# Editing a nanobody against a Paraglaciecola toxin

The surface this nanobody covers is a mostly helical face of a toxin from Paraglaciecola. Leucines, an isoleucine and a tryptophan give it a greasy patch, and a row of aspartates runs alongside. A lysine and arginines add positive charge, while a neighbouring strand contributes one more leucine.

The target sequence is: MNVKLSKLAKEDLIDIWLYGENNLGAMSADRYLDSLDVFLRYLIHFPEKFPLRQEFQPSVRLAPFKSHLVVYIHTEKYIQIVRVLHQSMDMPNQI

The starting nanobody is: EVQLVESGGGLVQAGGSLRLSCVASGIDSSLDFMAWYRQPPGNERDWVATIVGDSLYYADSVKGRFTVSRDNAKNTLYLQMNSLEPEDTATYYCWDFAELIWGQGTLVTVSS

The two are predicted to dock like this:
């Protein structure tokens, strides 16, 4: 099973790295994304650990990771990362 | 499918130089958001350098000695390593942040 990133998720990762570099330095930014990669590889082994949230369109799963929420879909062949959003966003009140 | 293949590693004397290559293949290889990491024997993988667009960032331990460059026509990211020290001994990996893929690694051994 593979992990695939949407175009928007790829842009989210760039934004996360740039924010980390600007505020904490490049080493910290890289460490954060490396730890996210480790988390996503864990998620491959337990793709349905987080419940499907049908109130969203499309229905997605939300996996908390440190300061972010990983928004993903599990298909038979892969996990599609839809977004990687900062946890300070109030998802229930904004949908 | 994107793949990364590193090459150019080997045995070198302290004070020497090596140039590592990371060849990216696949439909959407852009080389715009990539990094070099290294894993010393028996230790965790350490960050070496990152390229974001035209900006380059280096770990303090390699600043002034290592240089990242790319050749988009060849889909290749380079790591020029100068003034090598025994502490630089490691397997070196390239990493594509946008595709979340690692290369297989290339071993660099720096002897004193």
């Amino acid at each position: 099973m593979n992990v695939k990133l949407s175009k928007l998720a790829k842009e989210d990762l760039i934004d996360i790295w740039l924010y980390g570099e600007n505020n904490l330095g490049a080493m910290s930014a890289d460490r954060y994304l490396d730890s996210l990669d480790v988390f996503l590889r864990y998620l491959i082994h337990f793709p349905e650990k987080f419940p499907l949230r049908q109130e969203f369109q499309p229905s997605v799963r939300l996996a908390p990771f440190k300061s972010h929420l990983v928004v993903y879909i599990h298909t038979e062949k892969y996990i599609q990362i839809v977004r990687v959003l900062h946890q300070s966003m109030d998802m229930p009140n904004q949908i | 499918e994107v793949q990364l293949v590193e090459s150019g590693g080997g045995l070198v004397q302290a004070g020497g130089s090596l140039r590592l290559s990371c060849v990216a293949s696949g439909i959407d290889s852009s080389l715009d958001f990539m990094a070099w990491y290294r894993q010393p024997p028996g230790n965790e993988r350490d960050w070496v350098a990152t390229i974001v667009g035209d900006s380059l960032y280096y770990a303090d331990s390699v600043k002034g000695r290592f240089t990242v460059s790319r050749d988009n026509a060849k889909n290749t990211l380079y790591l020029q390593m100068n003034s090598l020290e025994p502490e630089d001994t490691a397997t070196y990996y390239c990493w594509d942040f946008a595709e979340l893929i690692w290369g297989q690694g290339t071993l660099v051994t720096v002897s004193s």

Residues are numbered sequentially along each chain, without an antibody numbering scheme. At the start, the binder's CDR1 and CDR2 loops gather around target Trp17, its framework forms hydrogen bonds to target Asp30 and Asp37, and its CDR3 reaches target Leu5 and Lys10.

A script chooses the edits, and each variant is built on and compared with the incumbent, the best design so far. All structures and changes in binding here come from computation, not measurement.

## Gly53 to Asp and Ala98 to Glu

What happens when two small binder residues, Gly53 in CDR2 and Ala98 in CDR3, become Asp and Glu? The variant is predicted to bind far worse.

Gly53 has no steady target contact, and Ala98 only grazes target Leu5 and Lys10. With both acids present, the nanobody cannot be placed reliably on the target, so there are no new contacts to interpret and neither edit can be singled out.

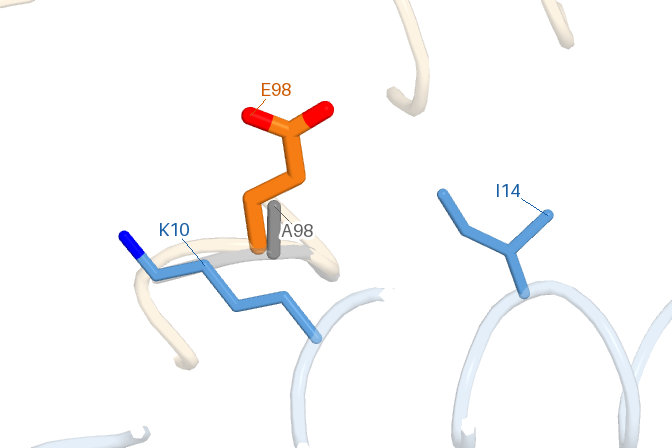
Binder Ala98 to Glu, laid onto the earlier design's pose, with the old side chain in gray, the new one in orange and target Lys10 and Ile14 in blue. These views use one predicted model apiece and draw its polar contacts as dashes; only those that persist from model to model count as bonds in the text.

## Glu99 to Arg

How does the binder respond to a charge reversal in CDR3, Glu99 to Arg? It is predicted to bind much worse.

Glu99 forms a salt bridge with target Lys10. The arginine variant has no dependable pose, but a likely explanation is that an attractive pair has become two positive charges side by side.

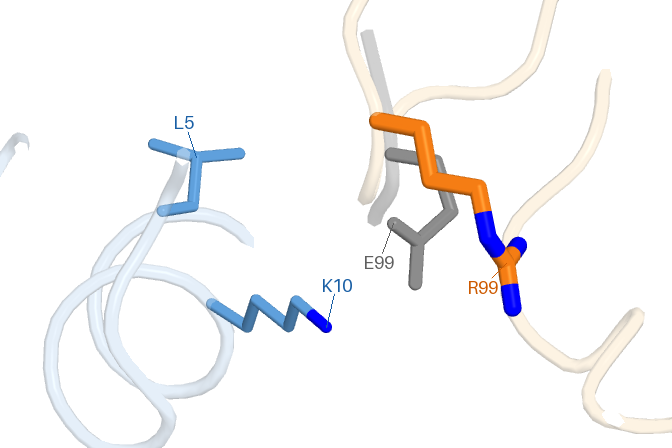
Binder Glu99 to Arg, with target Leu5 and Lys10.

## Glu99 to Tyr and Leu100 to Val

What about editing two CDR3 neighbours, Glu99 to Tyr and Leu100 to Val? Predicted binding is far worse.

In the incumbent, binder Leu100 rests against target Leu5 and makes a backbone hydrogen bond to target Arg41. Valine shortens its reach, while tyrosine removes the charge that pairs with target Lys10. Either could matter, and the variant's placement is too uncertain to say more.

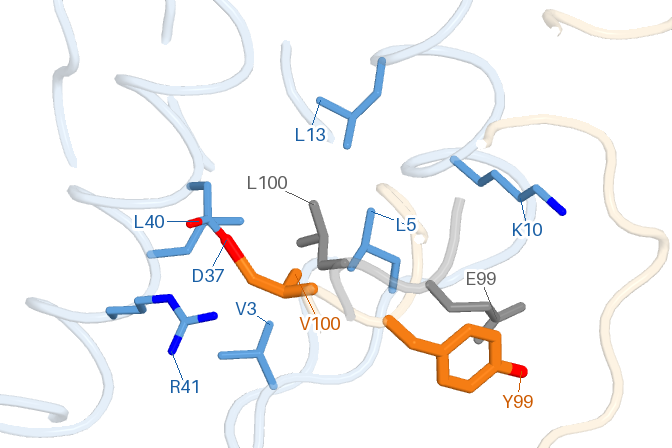
Binder Glu99 to Tyr and Leu100 to Val, with target residues including Leu5, Lys10 and Arg41.

## Tyr57 to Pro and Leu100 to Phe

How does Tyr57 to Pro in CDR2 fare alongside Leu100 to Phe in CDR3? This pair is expected to bind much worse.

Binder Tyr57 lies against target Trp17, Glu21 and Ala26. Proline removes that broad ring and restricts the backbone, while phenylalanine adds bulk at position 100. No trustworthy pose emerges to show how either is accommodated.

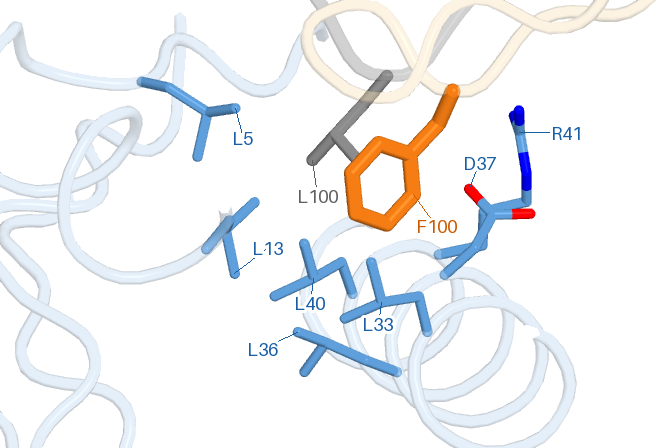
Binder Leu100 to Phe, with target residues including Leu5, Leu13 and Arg41.

## Asp28 to Gly

Does trimming Asp28 to Gly in CDR1 make a difference? Yes: the variant is predicted to bind far better, and it becomes the incumbent.

Neither residue touches the target steadily, but contacts shift elsewhere. Binder Phe97 gains packing against target Trp17, binder Ala98 against target Ile14, and binder Glu99 against target Lys10. Meanwhile, binder Phe33 leaves target Leu13 and Trp17, and binder Tyr37 loses a hydrogen bond to target Asp30.

Glycine may let the loop settle differently, or shedding a negative charge may help near an acidic surface. The contacts do not establish the cause.

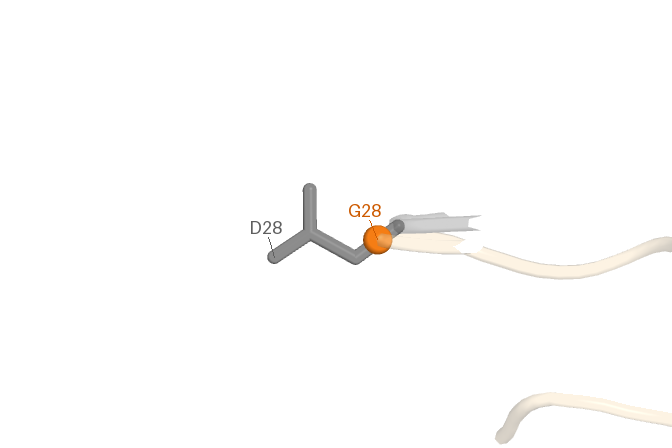
Binder Asp28 to Gly, with no target residue close enough to be drawn.

## Ala98 to Pro

With Gly28 in place, what does Ala98 to Pro do in CDR3? This variant is predicted to bind better, so Pro98 is carried forward too.

Proline sits against target Ile14 just as alanine does, and the binder's framework Arg45 gains a salt bridge to target Asp37. Because proline's ring limits backbone motion, it may hold CDR3 in a shape that suits this surface.

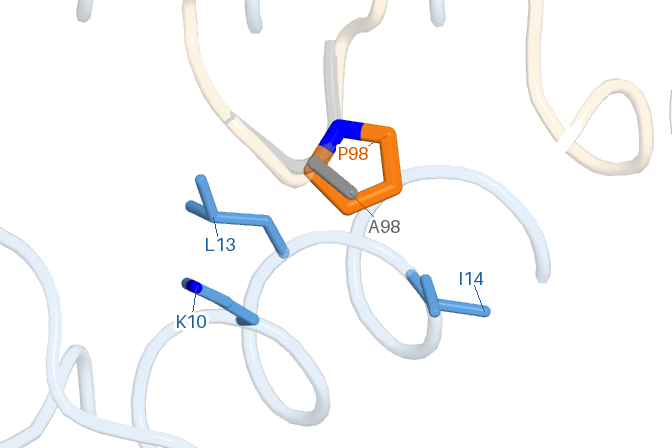
Binder Ala98 to Pro, with target Lys10, Leu13 and Ile14.

## Pro98 to Met

What if the same position takes a long, flexible side chain, Pro98 to Met? Binding is predicted to be far worse.

Methionine keeps the contact with target Ile14 and also reaches target Lys10. However, binder Glu99 stops packing against that lysine, binder Tyr37 leaves target Asp34, and binder Arg45 loses its bridge to target Asp37. Loop shape plausibly counts for more here than extra reach.

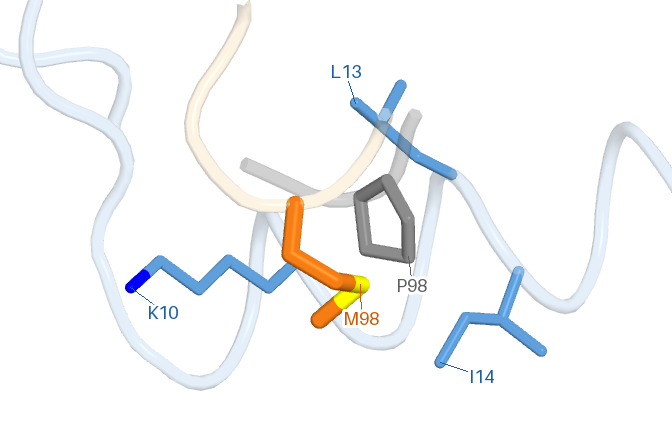
Binder Pro98 to Met, with target Lys10, Leu13 and Ile14.

## Tyr57 to Phe and Pro98 to Ser

What comes of combining Tyr57 to Phe with Pro98 to Ser? The resulting nanobody is modelled to bind much worse.

Phenylalanine keeps the tyrosine's partners, target Trp17, Glu21 and Ala26, while serine trades target Ile14 for Lys10. Binder Phe33 regains some packing, but binder Tyr37 and Arg45 lose contacts with target Asp34. Losing proline's stiffness would fit the previous result, although the missing tyrosine hydroxyl could also contribute.

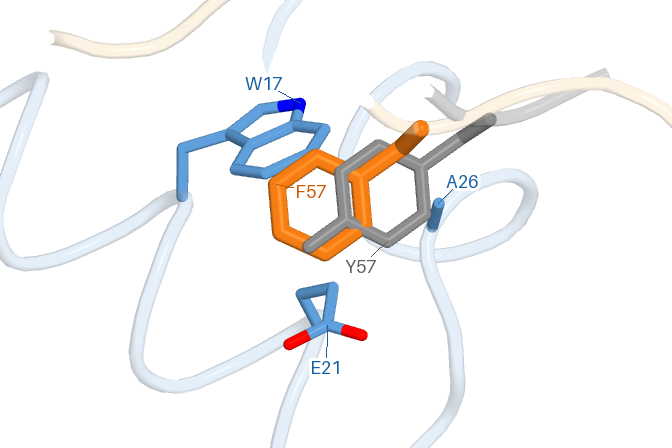
Binder Tyr57 to Phe, with target Trp17, Glu21 and Ala26.

## Leu100 to Phe

How does Leu100 to Phe behave as a single edit? The variant is predicted to bind far worse than the incumbent.

Binder Leu100 now nestles against target Leu5, Leu13 and Asp37. Phenylalanine keeps these, adds target Leu36 and Leu40, and makes a backbone hydrogen bond to target Arg41. Those contacts do not explain the loss, a reminder that touching more of the target need not mean fitting it better.

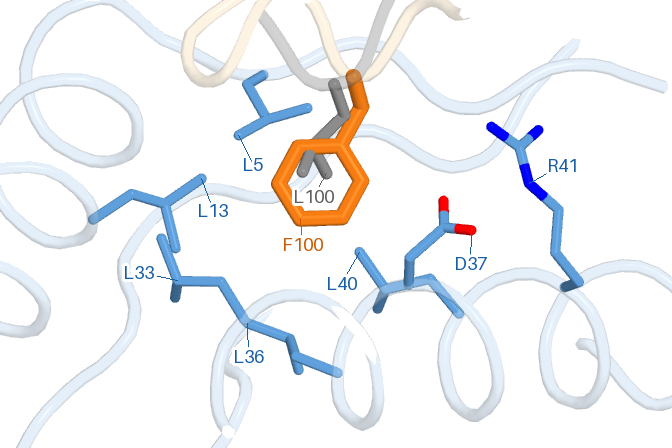
Binder Leu100 to Phe, with target residues including Leu5, Leu13, Leu36 and Leu40.

## Phe33 to Tyr and Tyr57 to Met

What follows from Phe33 to Tyr in CDR1 together with Tyr57 to Met in CDR2? The prediction is much worse binding.

In the incumbent, binder Phe33 touches target Ile14, and binder Tyr57 covers target Trp17, Glu21 and Ala26. One edit brings a polar hydroxyl toward the greasy patch, and the other takes away an aromatic ring. The variant has no reliable pose, and the two effects cannot be separated here.

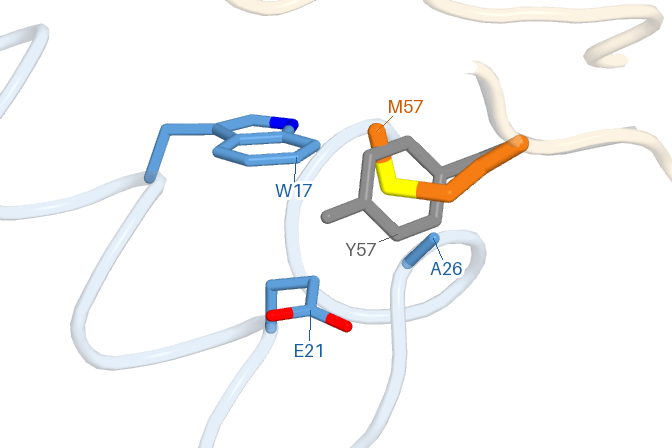
Binder Tyr57 to Met, with target Trp17, Glu21 and Ala26.

## Phe33 to Tyr and Phe97 to Tyr

What if two binder rings each gain a hydroxyl, through Phe33 to Tyr and Phe97 to Tyr? This variant is expected to bind far worse.

Both phenylalanines touch target Ile14, and Phe97 in CDR3 also meets target Trp17 and Leu33. Burying a hydroxyl without a hydrogen-bond partner is costly, which may be the trouble at either site, but no convincing pose is available to check.

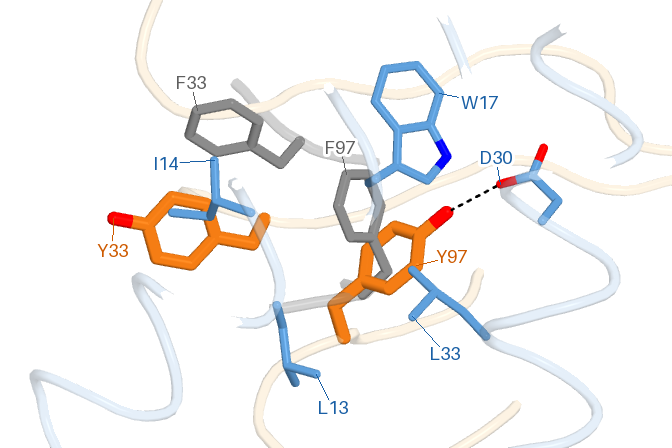
Binder Phe33 to Tyr and Phe97 to Tyr, with target residues including Ile14, Trp17 and Leu33.

## Thr50 to Tyr

How does a larger side chain in CDR2, Thr50 to Tyr, affect the design? It is predicted to bind much worse.

Binder Thr50 does two jobs, leaning on target Trp17 and hydrogen bonding to target Asp30. Tyrosine also has a hydroxyl, but carries it much farther from the backbone. The variant finds no clear placement, perhaps because the ring crowds a space that suits threonine.

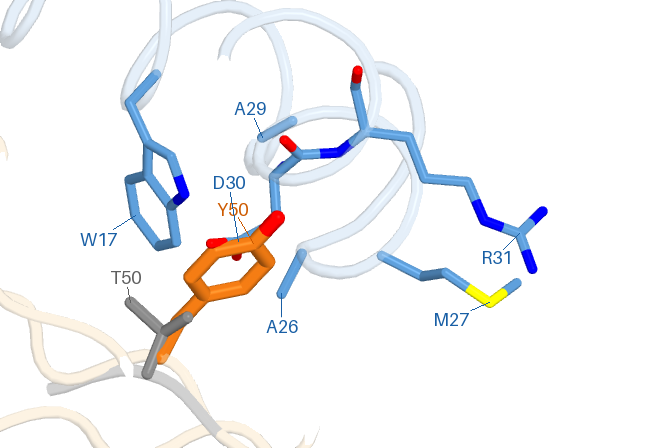
Binder Thr50 to Tyr, laid onto the earlier design's pose, with target residues including Trp17, Ala26 and Asp30.

## Phe33 to Leu

What does an aliphatic replacement in CDR1, Phe33 to Leu, bring? Computed binding is far worse.

Leucine retains target Ile14 and adds target Trp17, and CDR3 picks up some packing. In the framework, binder Tyr37 switches its hydrogen bond from the backbone of target Asp30 to the side chain and leaves target Asp34, while binder Arg45 loses its bridge to target Asp37. These changes along the acidic row may outweigh the gains.

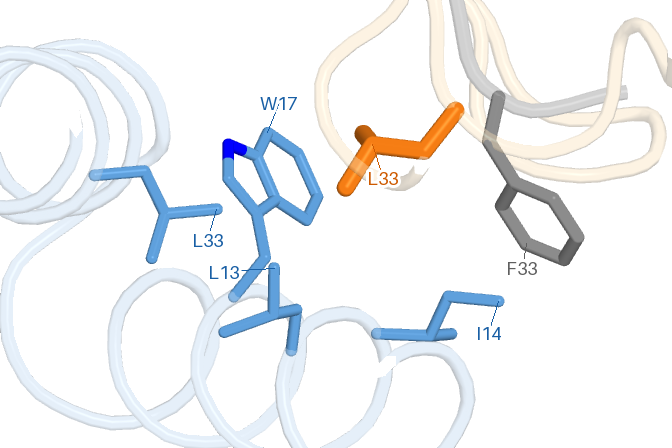
Binder Phe33 to Leu, with target Leu13, Ile14, Trp17 and Leu33.

## Tyr57 to Met

What does Tyr57 to Met do on its own? The variant is predicted to bind much worse.

Without the binder's ring against target Trp17, Glu21 and Ala26, the complex cannot be modelled with confidence. This edit is therefore damaging even without Phe33 to Tyr. A flexible methionine is probably a poor substitute for a flat aromatic face here.

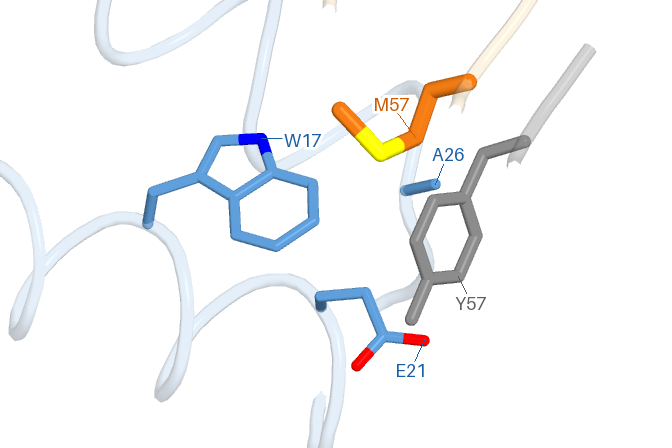
Binder Tyr57 to Met, with target Trp17, Glu21 and Ala26.

## Leu100 to Glu

How does CDR3 take an added charge, Leu100 to Glu? Far worse binding is predicted.

The binder's leucine lies among target Leu5, Leu13 and Asp37. Glutamate would put a negative charge beside two greasy side chains and another acid. That mismatch is an inference, since the variant yields no dependable pose.

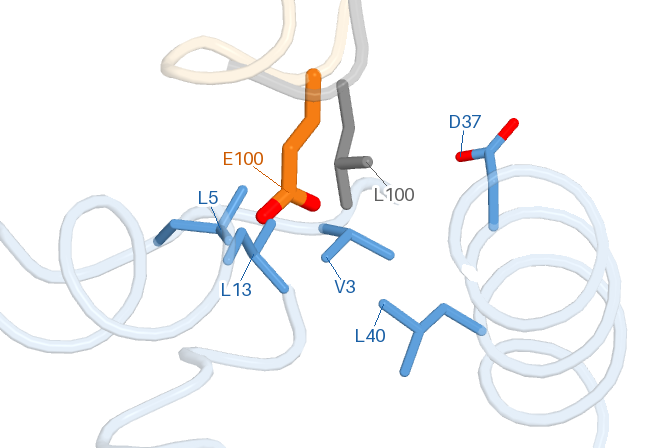
Binder Leu100 to Glu, laid onto the earlier design's pose, with target residues including Leu5, Leu13 and Asp37.

## Glu99 to Ile

And what of removing the charge next door, with Glu99 to Ile? This design is also expected to bind much worse.

Binder Glu99 both lies against target Lys10 and forms a salt bridge with it, whereas isoleucine only brushes target Leu5 and Lys10. Together with the arginine and tyrosine variants, this suggests that the charge pair is what matters at this position.

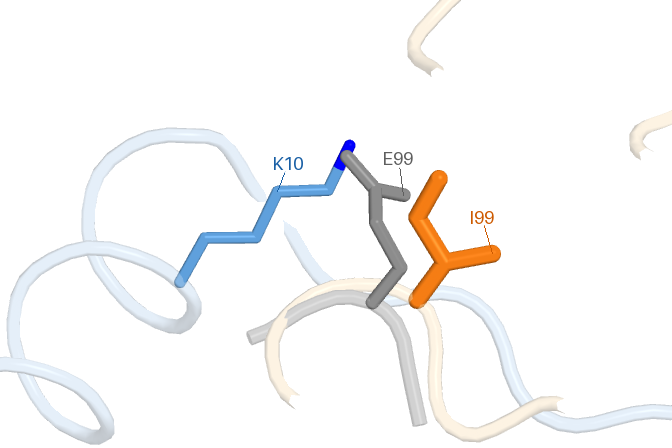
Binder Glu99 to Ile, with target Lys10.

## Phe33 to Met and Phe97 to Ile

What happens when two binder rings give way together, Phe33 to Met and Phe97 to Ile? The variant is predicted to bind better and takes over as the incumbent.

Met33 keeps target Ile14 and adds target Trp17. Ile97 only skims the surface, where phenylalanine presses against target Ile14, Trp17 and Leu33. Elsewhere, binder Tyr37 gains packing and a side-chain hydrogen bond with target Asp30 while keeping its bond to that residue's backbone. Binder Trp95 loses contact with target Asp37.

The slimmer pair may let the framework settle more snugly, but neither edit is tested alone, so the gain belongs to the combination.

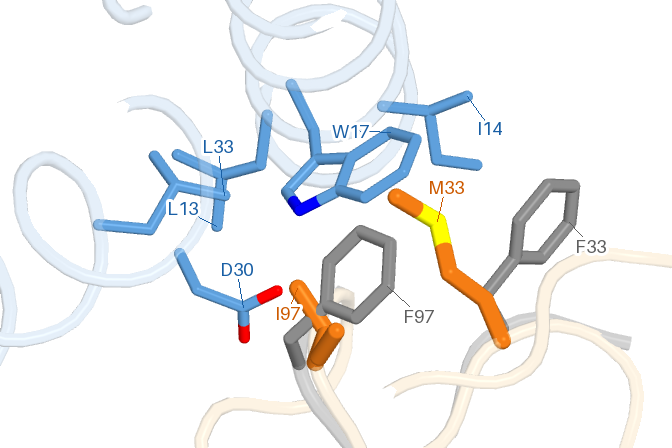
Binder Phe33 to Met and Phe97 to Ile, with target residues including Ile14, Trp17 and Asp30.

## The design with Gly28, Met33, Ile97 and Pro98

The best design overall carries Asp28 to Gly, Phe33 to Met, Phe97 to Ile and Ala98 to Pro. It is predicted to bind far better than the starting nanobody, and its interface is modelled with confidence.

Its sequence is: EVQLVESGGGLVQAGGSLRLSCVASGIGSSLDMMAWYRQPPGNERDWVATIVGDSLYYADSVKGRFTVSRDNAKNTLYLQMNSLEPEDTATYYCWDIPELIWGQGTLVTVSS

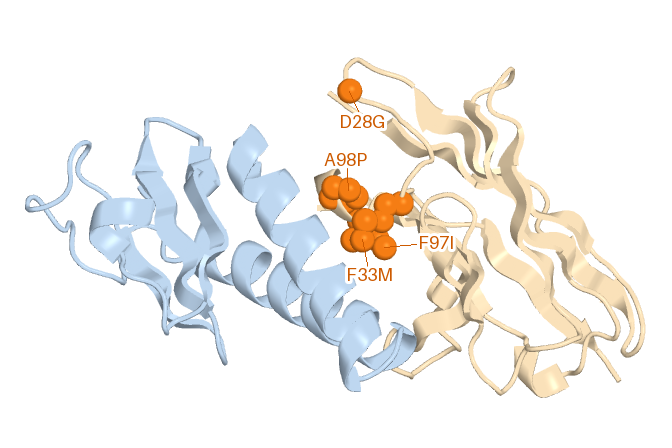
The whole final complex, with the target in pale blue, the binder in pale orange and the side chains that differ from the start as orange spheres.

## What this target wants from a binder

Around target Ile14 and Trp17, the predictions favor hydrophobic cover from binder Met33, Val52, Tyr57 and Pro98. Position 57 does best with its tyrosine, and position 98 with rigid proline. Methionine at 33 is supported only in company with isoleucine at 97. Away from direct contact, glycine is favored over aspartate at binder position 28.

Along the acidic row, the predicted interface uses polar partners. Binder Tyr37, Trp47 and the compact Thr50 hydrogen bond to target Asp30, binder Arg45 pairs with target Asp34 in the final design, and binder Trp102 bonds to target Asp37. Of these, only Thr50 is tested by an edit. In CDR3, the predictions favor glutamate at 99 facing target Lys10, and leucine at 100 against target Leu5 and Leu13.

They argue against removing the binder's charge at 99, putting phenylalanine or glutamate at 100, enlarging 50 to tyrosine, or giving up the ring at 57 or the proline at 98. Leucine at 33 also fares poorly, as do both combinations with tyrosine there. Extra contacts at one side chain are not enough to expect better binding, especially when polar contacts elsewhere are lost.